Mutating a nanobody against a Streptomyces DeoR-type helix-turn-helix protein

The surface covered by this nanobody was mostly one alanine-rich helix, flanked by neighboring helix ends and loops. It belonged to an HTH deoR-type domain-containing protein from Streptomyces, and the sequence used may represent just one domain.

Target: MTAVAALVARQRQQADRQAALLAAIQAGPHGRWKSGRAVRVLRDAGHHPVSPGTASRDLQALVVAGHLIRHGTPGCTWYEPKAVTQ

Starting nanobody: QVQLVESGGGLVQAGGSLRLSCAASESSSRLYFMGWFRQAPGPEREFVATINWETGTPYYRNSVKGRFTISRDNAKNTVYLQMNNMKPEDTAVYYCAAIERPPGSTPLLTTYWGQGTQVTVSS

Modelled complex:
Amino acid sequence: MTAVAALVARQRQQADRQAALLAAIQAGPHGRWKSGRAVRVLRDAGHHPVSPGTASRDLQALVVAGHLIRHGTPGCTWYEPKAVTQ
Amino acid sequence: QVQLVESGGGLVQAGGSLRLSCAASESSSRLYFMGWFRQAPGPEREFVATINWETGTPYYRNSVKGRFTISRDNAKNTVYLQMNNMKPEDTAVYYCAAIERPPGSTPLLTTYWGQGTQVTVSS
Repeated sequence: MTAVAALVARQRQQADRQAALLAAIQAGPHGRWKSGRAVRVLRDAGHHPVSPGTASRDLQALVVAGHLIRHGTPGCTWYEPKAVTQ
Repeated sequence: QVQLVESGGGLVQAGGSLRLSCAASESSSRLYFMGWFRQAPGPEREFVATINWETGTPYYRNSVKGRFTISRDNAKNTVYLQMNNMKPEDTAVYYCAAIERPPGSTPLLTTYWGQGTQVTVSS
């Protein structure tokens, strides 16, 4: 596997993981989303390995993409879905 | 706007099999994922399986891996979930989900949900 092919594969895996996380958040239940809950959901969805740091970055990427709202202060951060017109 | 039409639910004995289907109403090059979530009695709708529309790469909930198989037919805009060796804990309403990139350059994804189909596994 070439270095370019490996990079492309990792980027696709990252994108797939973040889409899966978004769908899980939108599926519910309501409540606060934090890195620990995201780790559990992603591991249960077959995305391995997933660390709390990876899950936190995924949640932040979804905020940047416009899907989530970030709340709180450092050490007390949580996320929720942005209201979406269908 | 994508509409999802689910079929294939019902009652099955433990150890039995069912096949779910979900057809998207529009052919779209913007389909990114299709798949299934389920909701048993309780608050959480849990991931079951998804398939990347372009690559065919499947992802499975750990508890269904080896028993369930997700597949796609791109020509029919349809995803299938073959559920084998079913267990009472598989009893749930199964919801089809589709993730689509909207037209344009936005990073936003759009998720569509079906109405759900009941799957009941009797012991």

On the target, the helix ran past Asp16, Ala19, Leu22, Ala23 and Gln26, with loops bearing Pro29, His47 and His67 nearby. Numbering is sequential along each chain and follows no antibody scheme. Nothing was measured: structures were modelled, and each mutation's effect was deduced from the model's score for the interface. Every candidate was made from, and compared with, the best design so far, called the parent.

1. Y59K+L109D replaced two binder residues. Tyr59 in CDR2 had hydrogen-bonded to target Asp16 and packed against Asp16 and His47, while Leu109 in CDR3 had rested on target Ala19, Leu22 and His67. The pair was predicted to be severely damaging. No reliable binding pose emerged. Losing an aromatic hydrogen-bond donor and putting a charge on a nonpolar patch were both plausible causes.

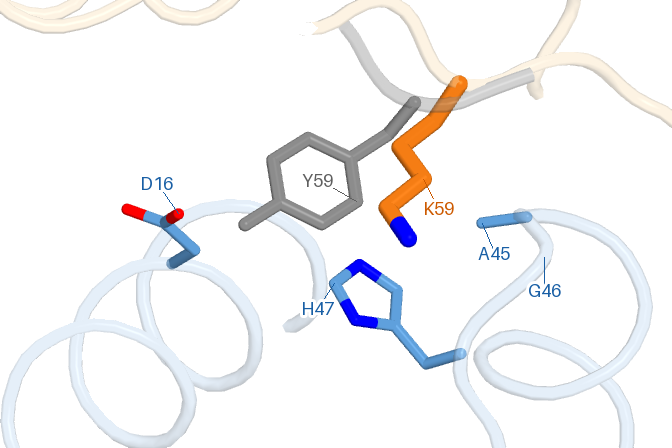
The Y59K site is shown with target Asp16, Gly46 and His47, with the old side chain in gray, the new one in orange and target residues in blue. The close-ups each come from a single predicted structure, whose polar contacts are dashed; the text follows the consensus of the predictions, so the two can differ.

2. S105T+T106Y+T111V changed CDR3, where only Thr111 of the three had made a steady contact, a hydrogen bond to target Gln26. Predicted affinity was about the same, and the parent was kept. Val111 packed against target Leu22 and Gln26, while the other two positions stayed off the target. Nonpolar contact may have roughly compensated for the lost bond.

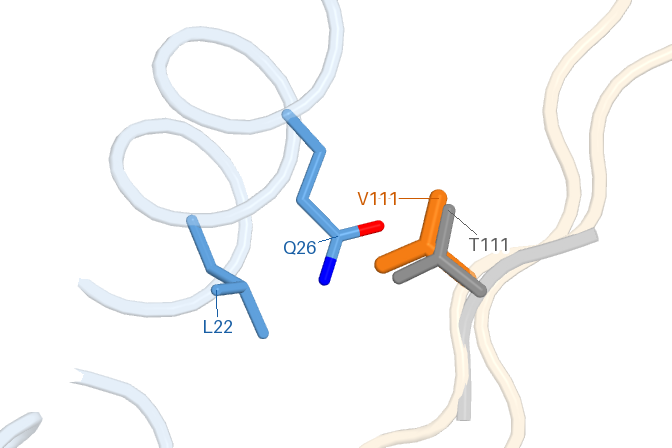
T111V is shown beside target Leu22 and Gln26.

3. L108I+T111V paired the same Thr111 mutation with one at Leu108, which had lain against target Gly66 and His67. This was predicted to be tolerated, without displacing the parent. Val111 again met target Leu22, but Ile108 only grazed target Ala65 and His67, and binder Asn62 lost its hydrogen bonds to the target backbone. Gains and losses perhaps cancelled.

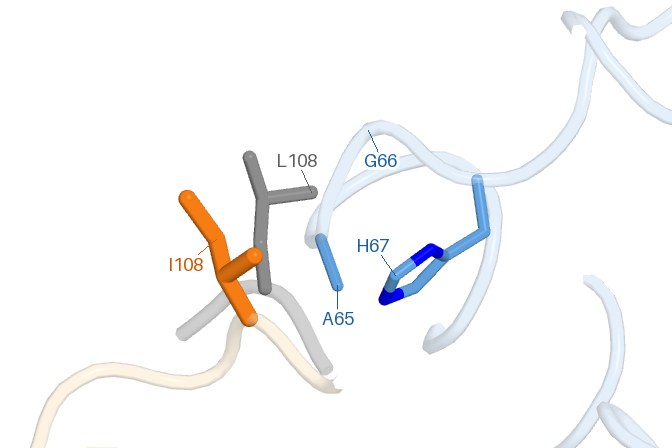
L108I is shown with target Ala65, Gly66 and His67.

4. Y32W+L109K altered CDR1 and CDR3. Tyr32 had packed on target Ala15 and Ala19 and hydrogen-bonded to Asp16 and the helix backbone, and Leu109 had covered target Ala19, Leu22 and His67. The candidate was predicted to bind more weakly. The model could not place it with confidence. Tryptophan's bulk or lysine's charge might have suited the nonpolar helix face poorly.

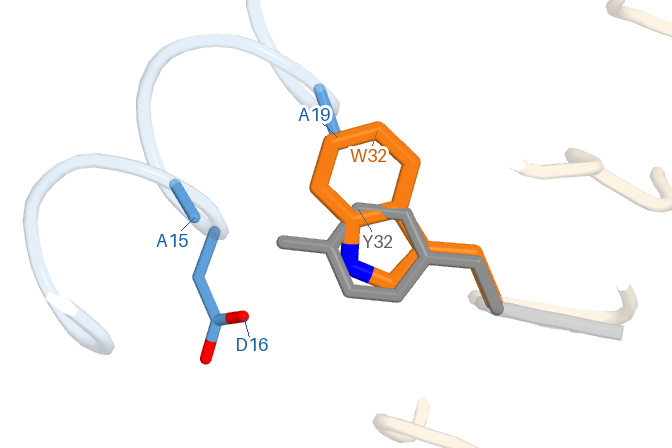
The Y32W site is shown with target Ala15, Asp16 and Ala19.

5. F33S+T110G shrank two side chains. Phe33 in CDR1 had pressed on target Asp16 and Ala19, whereas Thr110 in CDR3 had no steady contact. The result was a predicted gain, and this became the parent. Ser33 and Gly110 only brushed the target, but binder Leu108 now packed on target Leu22 and formed a backbone hydrogen bond with His67. Binder Asn52 also packed on target Asp16. Less bulk or a more flexible loop may have let these neighbors settle, though neither mutation was tested alone.

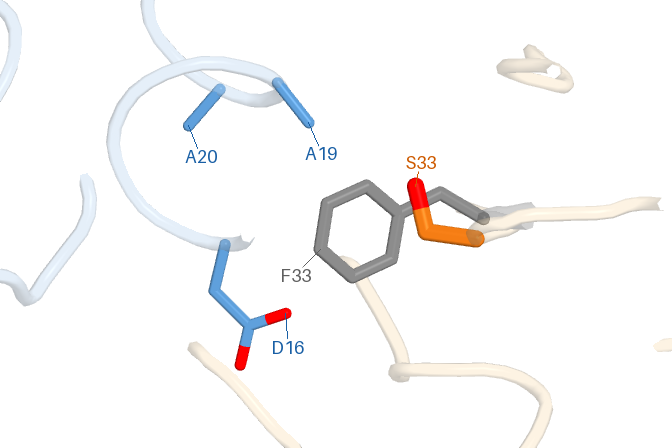
F33S is shown with target Asp16, Ala19 and Ala20.

6. T111I+Y112D changed adjacent CDR3 residues. Thr111 had touched target Ala23 and hydrogen-bonded to Gln26, and Tyr112 had only skimmed target Gln86. The score scarcely separated candidate from parent, so the parent stayed. Ile111 packed on target Leu22, Ala23 and Gln26, and Asp112 made no steady contact. Binder Leu109 took over target Leu22 from Leu108, a reshuffling that may have offset any benefit.

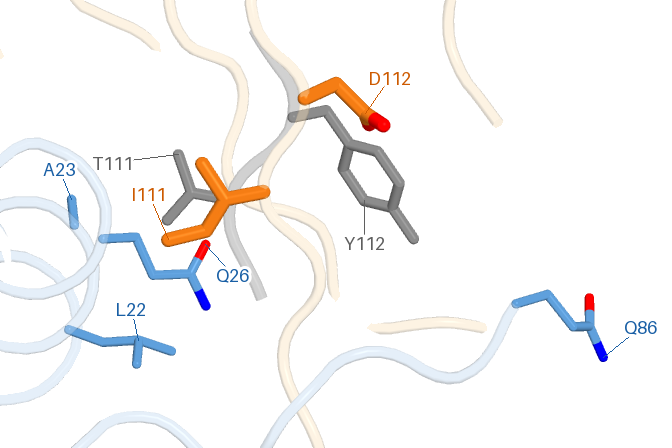
T111I+Y112D is shown with target Leu22, Ala23, Gln26 and Gln86.

7. T55S+S105T removed a methyl group from Thr55 in CDR2, which had touched target Arg12, and added one to Ser105, which had no steady partner. Both together were predicted to be neutral and were not kept. Neither new residue held a steady contact, suggesting that the Arg12 contact contributed little.

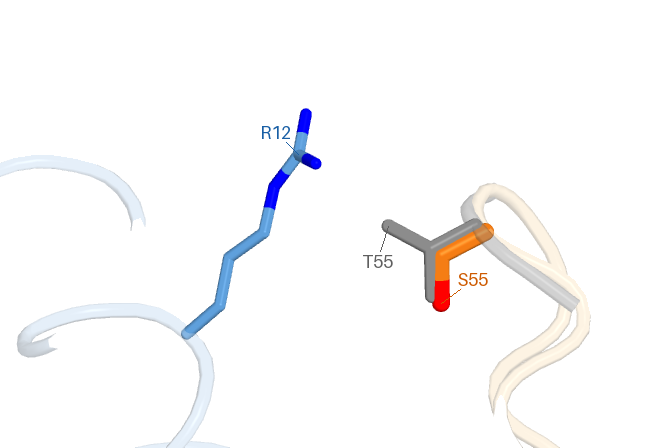
T55S is shown near target Arg12.

8. T55S+T106Y+T111V recombined earlier mutations. Thr55 had touched target Arg12, Thr106 had been free of the target, and Thr111 had met target Ala23 and Gln26. This candidate was superior by the score and became the parent. Val111 packed across target Leu22, Ala23 and Gln26, Ser55 touched Arg12, and Tyr106 remained unengaged. Valine's fit to that largely nonpolar patch was a plausible contributor. However, each mutation had already appeared in a neutral candidate, so the benefit seemed to depend on context.

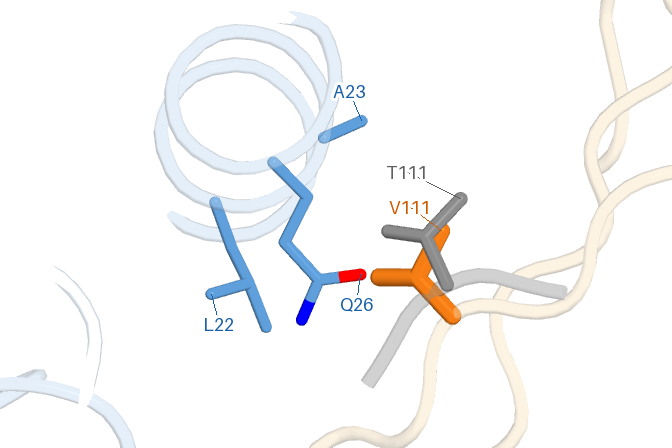
T111V is shown with target Leu22, Ala23 and Gln26.

9. P102R+Y106G replaced Pro102 and the newly introduced Tyr106, two CDR3 residues without steady target contacts. Predicted affinity was higher, and both mutations were carried forward. Neither new residue engaged the target steadily, although framework Trp113 gained packing on target Gln26. Direct contacts did not explain the gain, which may have come from altered loop flexibility.

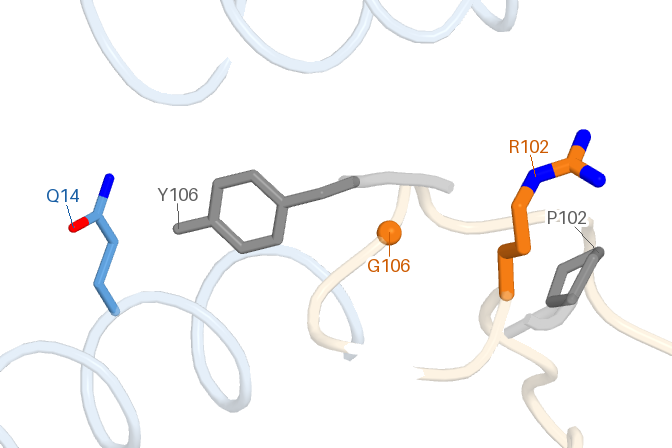
P102R+Y106G is shown with target Gln14.

10. Y59R+R101A+L109I involved Tyr59, still bonded to target Asp16 and packed on His47. Arg101 had only grazed target Ala15, and Leu109 by now only grazed target His67. A large predicted loss followed. Arg59 kept the His47 contact and bonded to the backbone of target Gly46, but left Asp16. Ala101 made no steady contact, and Ile109 still skimmed His67. Together with candidate 1, this suggested that a flexible positive side chain could not replace Tyr59, even near an acidic residue, although neither candidate isolated that change.

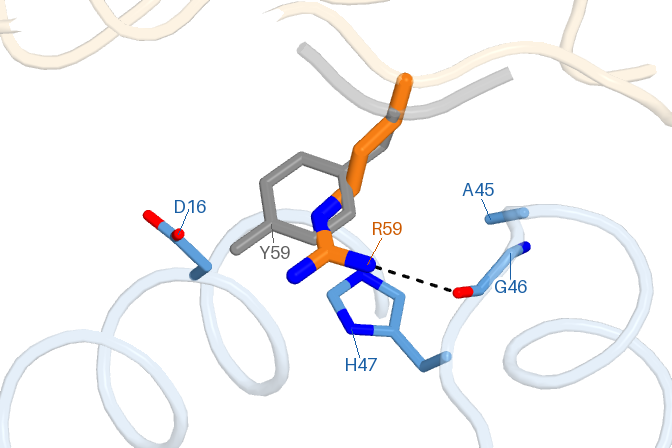
Y59R is shown with target Asp16, Ala45, Gly46 and His47.

11. Y32E+S33T+L109I replaced Tyr32, with its hydrogen bonds to target Asp16 and packing on Ala15 and Ala19. Ser33 and Leu109 had touched the target only lightly. The combination was predicted to be tolerated but was not adopted. Thr33 and Ile109 remained marginal, while Glu32 put a negative charge close to target Asp16. That should be unfavorable, so the contacts left the neutral result unexplained.

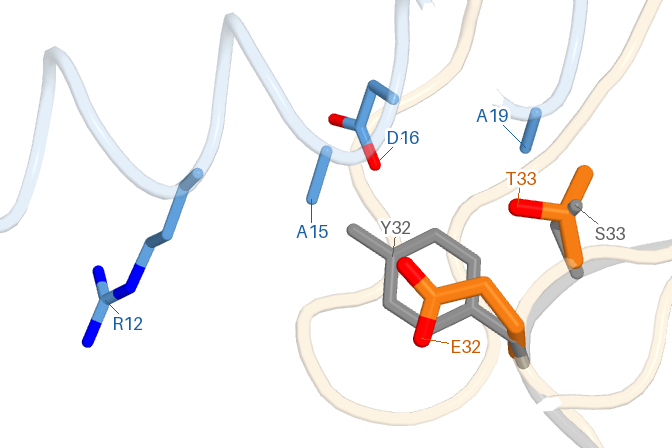
Y32E+S33T is shown with target Arg12, Ala15, Asp16 and Ala19.

12. E100W+V111T enlarged Glu100, a CDR3 residue with no steady contact, and reverted Val111, which had packed on target Leu22, Ala23 and Gln26. The candidate was inferior by the score. Thr111 regained hydrogen bonds to Gln26 but lost Leu22, and binder Trp113 lost its packing on Gln26. Packing may have been worth more than hydrogen bonding in this parent, although Trp100, still off the target, could have acted indirectly.

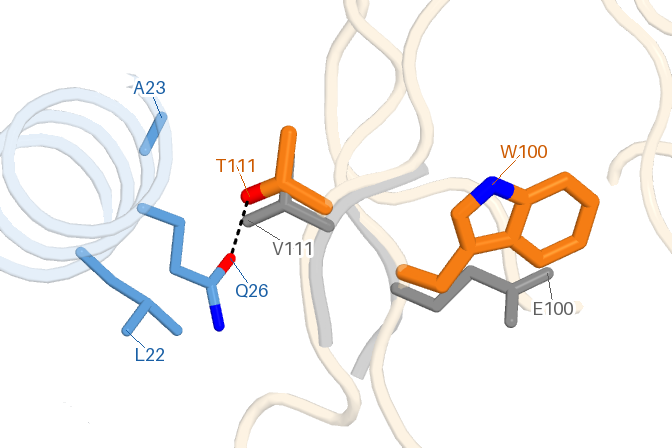
E100W+V111T is shown with target Leu22, Ala23 and Gln26.

13. Y32N+L108F shortened Tyr32, which had met target Ala15, Asp16 and Ala19, and enlarged Leu108, which had lain on target Gln18, Ala19 and Leu22. Predicted binding was essentially unchanged, so the parent remained. Asn32 kept only a hydrogen bond to Asp16, while Phe108 retained leucine's contacts and added target Ala15 and Leu62. The new ring may have made up for the one removed.

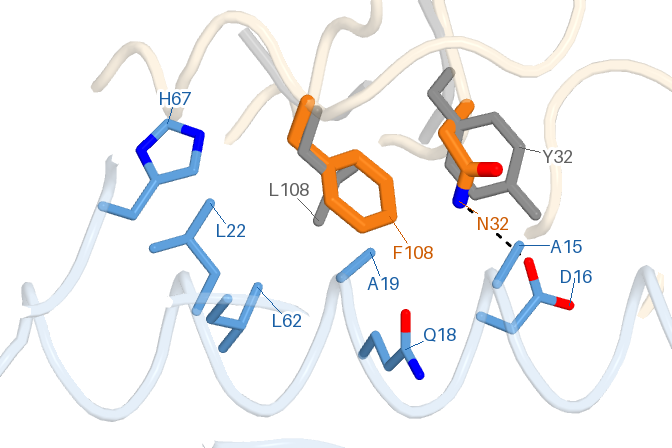
Y32N+L108F is shown with target Ala15, Asp16, Gln18, Ala19, Leu22, Leu62 and His67.

14. S33R+I99Y enlarged Ser33, which had brushed target Ala19, and Ile99 in CDR3, which had packed on target Ala19 and Ala23. The pair was predicted to be highly damaging. No dependable pose was found. Alanines let a partner approach a helix closely, so two large side chains aimed at this spot probably crowded it.

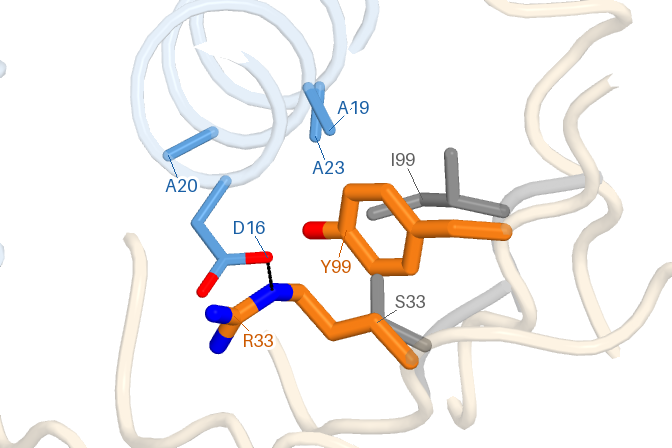
The S33R+I99Y sites are shown with target Asp16, Ala19, Ala20 and Ala23.

15. G110T+V111T restored both starting threonines. Gly110 had skimmed target Leu22 and His67, and Val111 had covered target Leu22, Ala23 and Gln26. Predicted affinity was far lower. Thr110 made no steady contact, and Thr111 kept only a hydrogen bond to Gln26. Binder Leu108 lost target Gln18, Ala19 and Leu22, while Leu109 moved onto Ala19. The loss exceeded that of candidate 12, which shared V111T, hinting that Gly110 helped seat the loop.

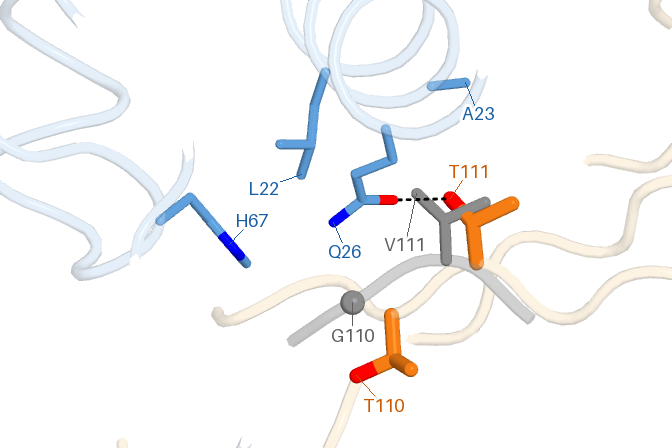
G110T+V111T is shown with target Leu22, Ala23, Gln26 and His67.

16. Y32W+I99M+L109D changed Tyr32 at target Ala15, Asp16 and Ala19, Ile99 at target Ala19 and Ala23, and Leu109 at the edge of target His67. This was a predicted loss. Trp32 still bonded to Asp16 but packed on target Arg12 and Ala15, leaving Ala19. Met99 did not pack on Ala23, and Asp109 only grazed His67. A looser fit over the alanines was one possible cause, and the added charge another.

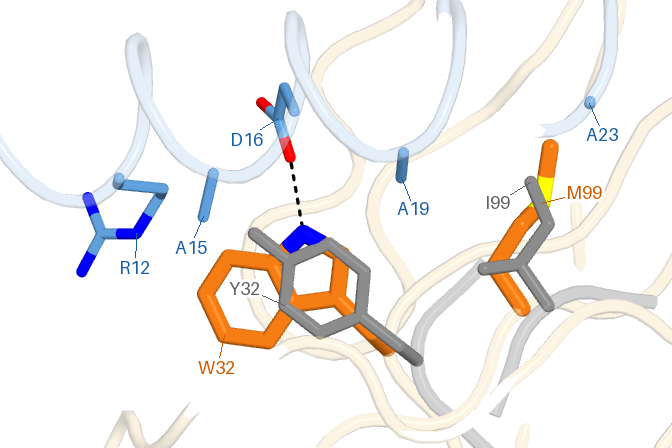
Y32W+I99M is shown with target Arg12, Ala15, Asp16, Ala19 and Ala23.

17. S55M+L109F enlarged Ser55, which had touched target Arg12, and Leu109, which had skimmed target His67. The candidate was level with the parent by the score and was not kept. Met55 still met Arg12. Phe109 packed on target Ala15, Gln18 and Ala19, and binder Pro107 reached target Gln18, Ala61 and Leu62, but Leu108 lost its packing on the helix. The loop apparently exchanged one set of contacts for a comparable one.

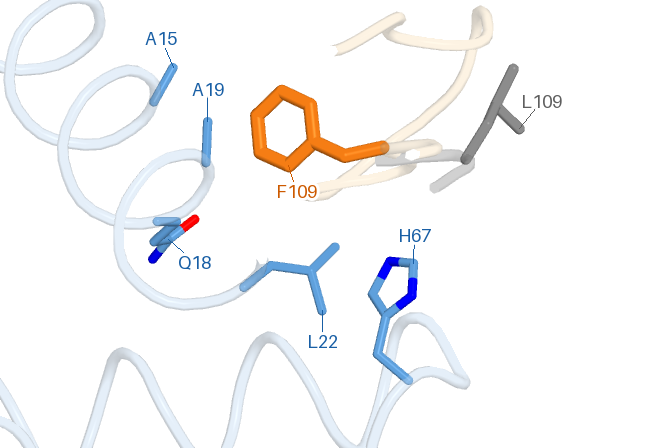
L109F is shown with target Ala15, Gln18, Ala19, Leu22 and His67.

Candidate 9 was the best overall. It carried F33S+T55S+P102R+T106G+T110G+T111V relative to the start, had a confidently modelled interface, and was predicted to bind far more tightly than the starting nanobody.

Final nanobody: QVQLVESGGGLVQAGGSLRLSCAASESSSRLYSMGWFRQAPGPEREFVATINWESGTPYYRNSVKGRFTISRDNAKNTVYLQMNNMKPEDTAVYYCAAIERRPGSGPLLGVYWGQGTQVTVSS

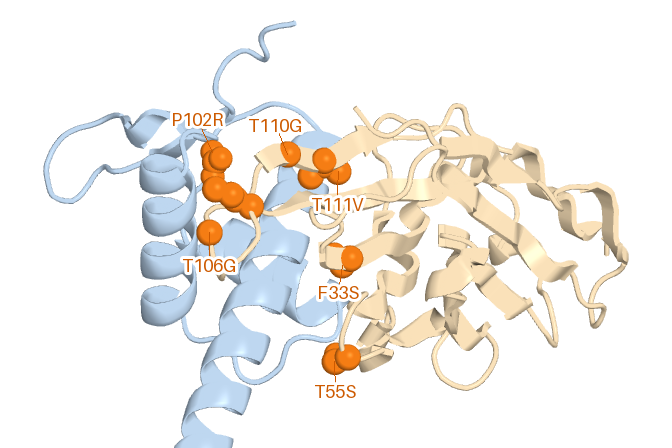
The whole final complex is shown with the target in pale blue, the binder in pale orange and side chains that differ from the start as orange spheres.

For this target, the predictions favored close nonpolar packing along the helix. Binder Ile99 covered target Ala19 and Ala23, Leu108 covered Gln18, Ala19 and Leu22, and Val111 covered Leu22, Ala23 and Gln26. Medium aliphatic side chains suited these positions, with phenylalanine also tolerated at 108. Framework Phe37, Glu44, Arg45, Phe47 and Trp113 extended the interface over target Ala27, Pro29 and Ala45, but were never varied.

The main polar anchor was target Asp16, which took hydrogen bonds from binder Tyr32, Asn52 and Tyr59. The predictions favored keeping tyrosine at 59, whereas position 32 was more forgiving. They also favored a small residue at 33 and glycine at 110, with arginine at 102 and glycine at 106 helping as a pair without direct contact.

The changes to avoid, by the same predictions, were a positive residue at 59, a charge at 109, tryptophan at 32, added bulk at 33 and 99 together, and a return to threonine at 110 or 111. All were tested alongside other mutations, so their individual costs remained uncertain.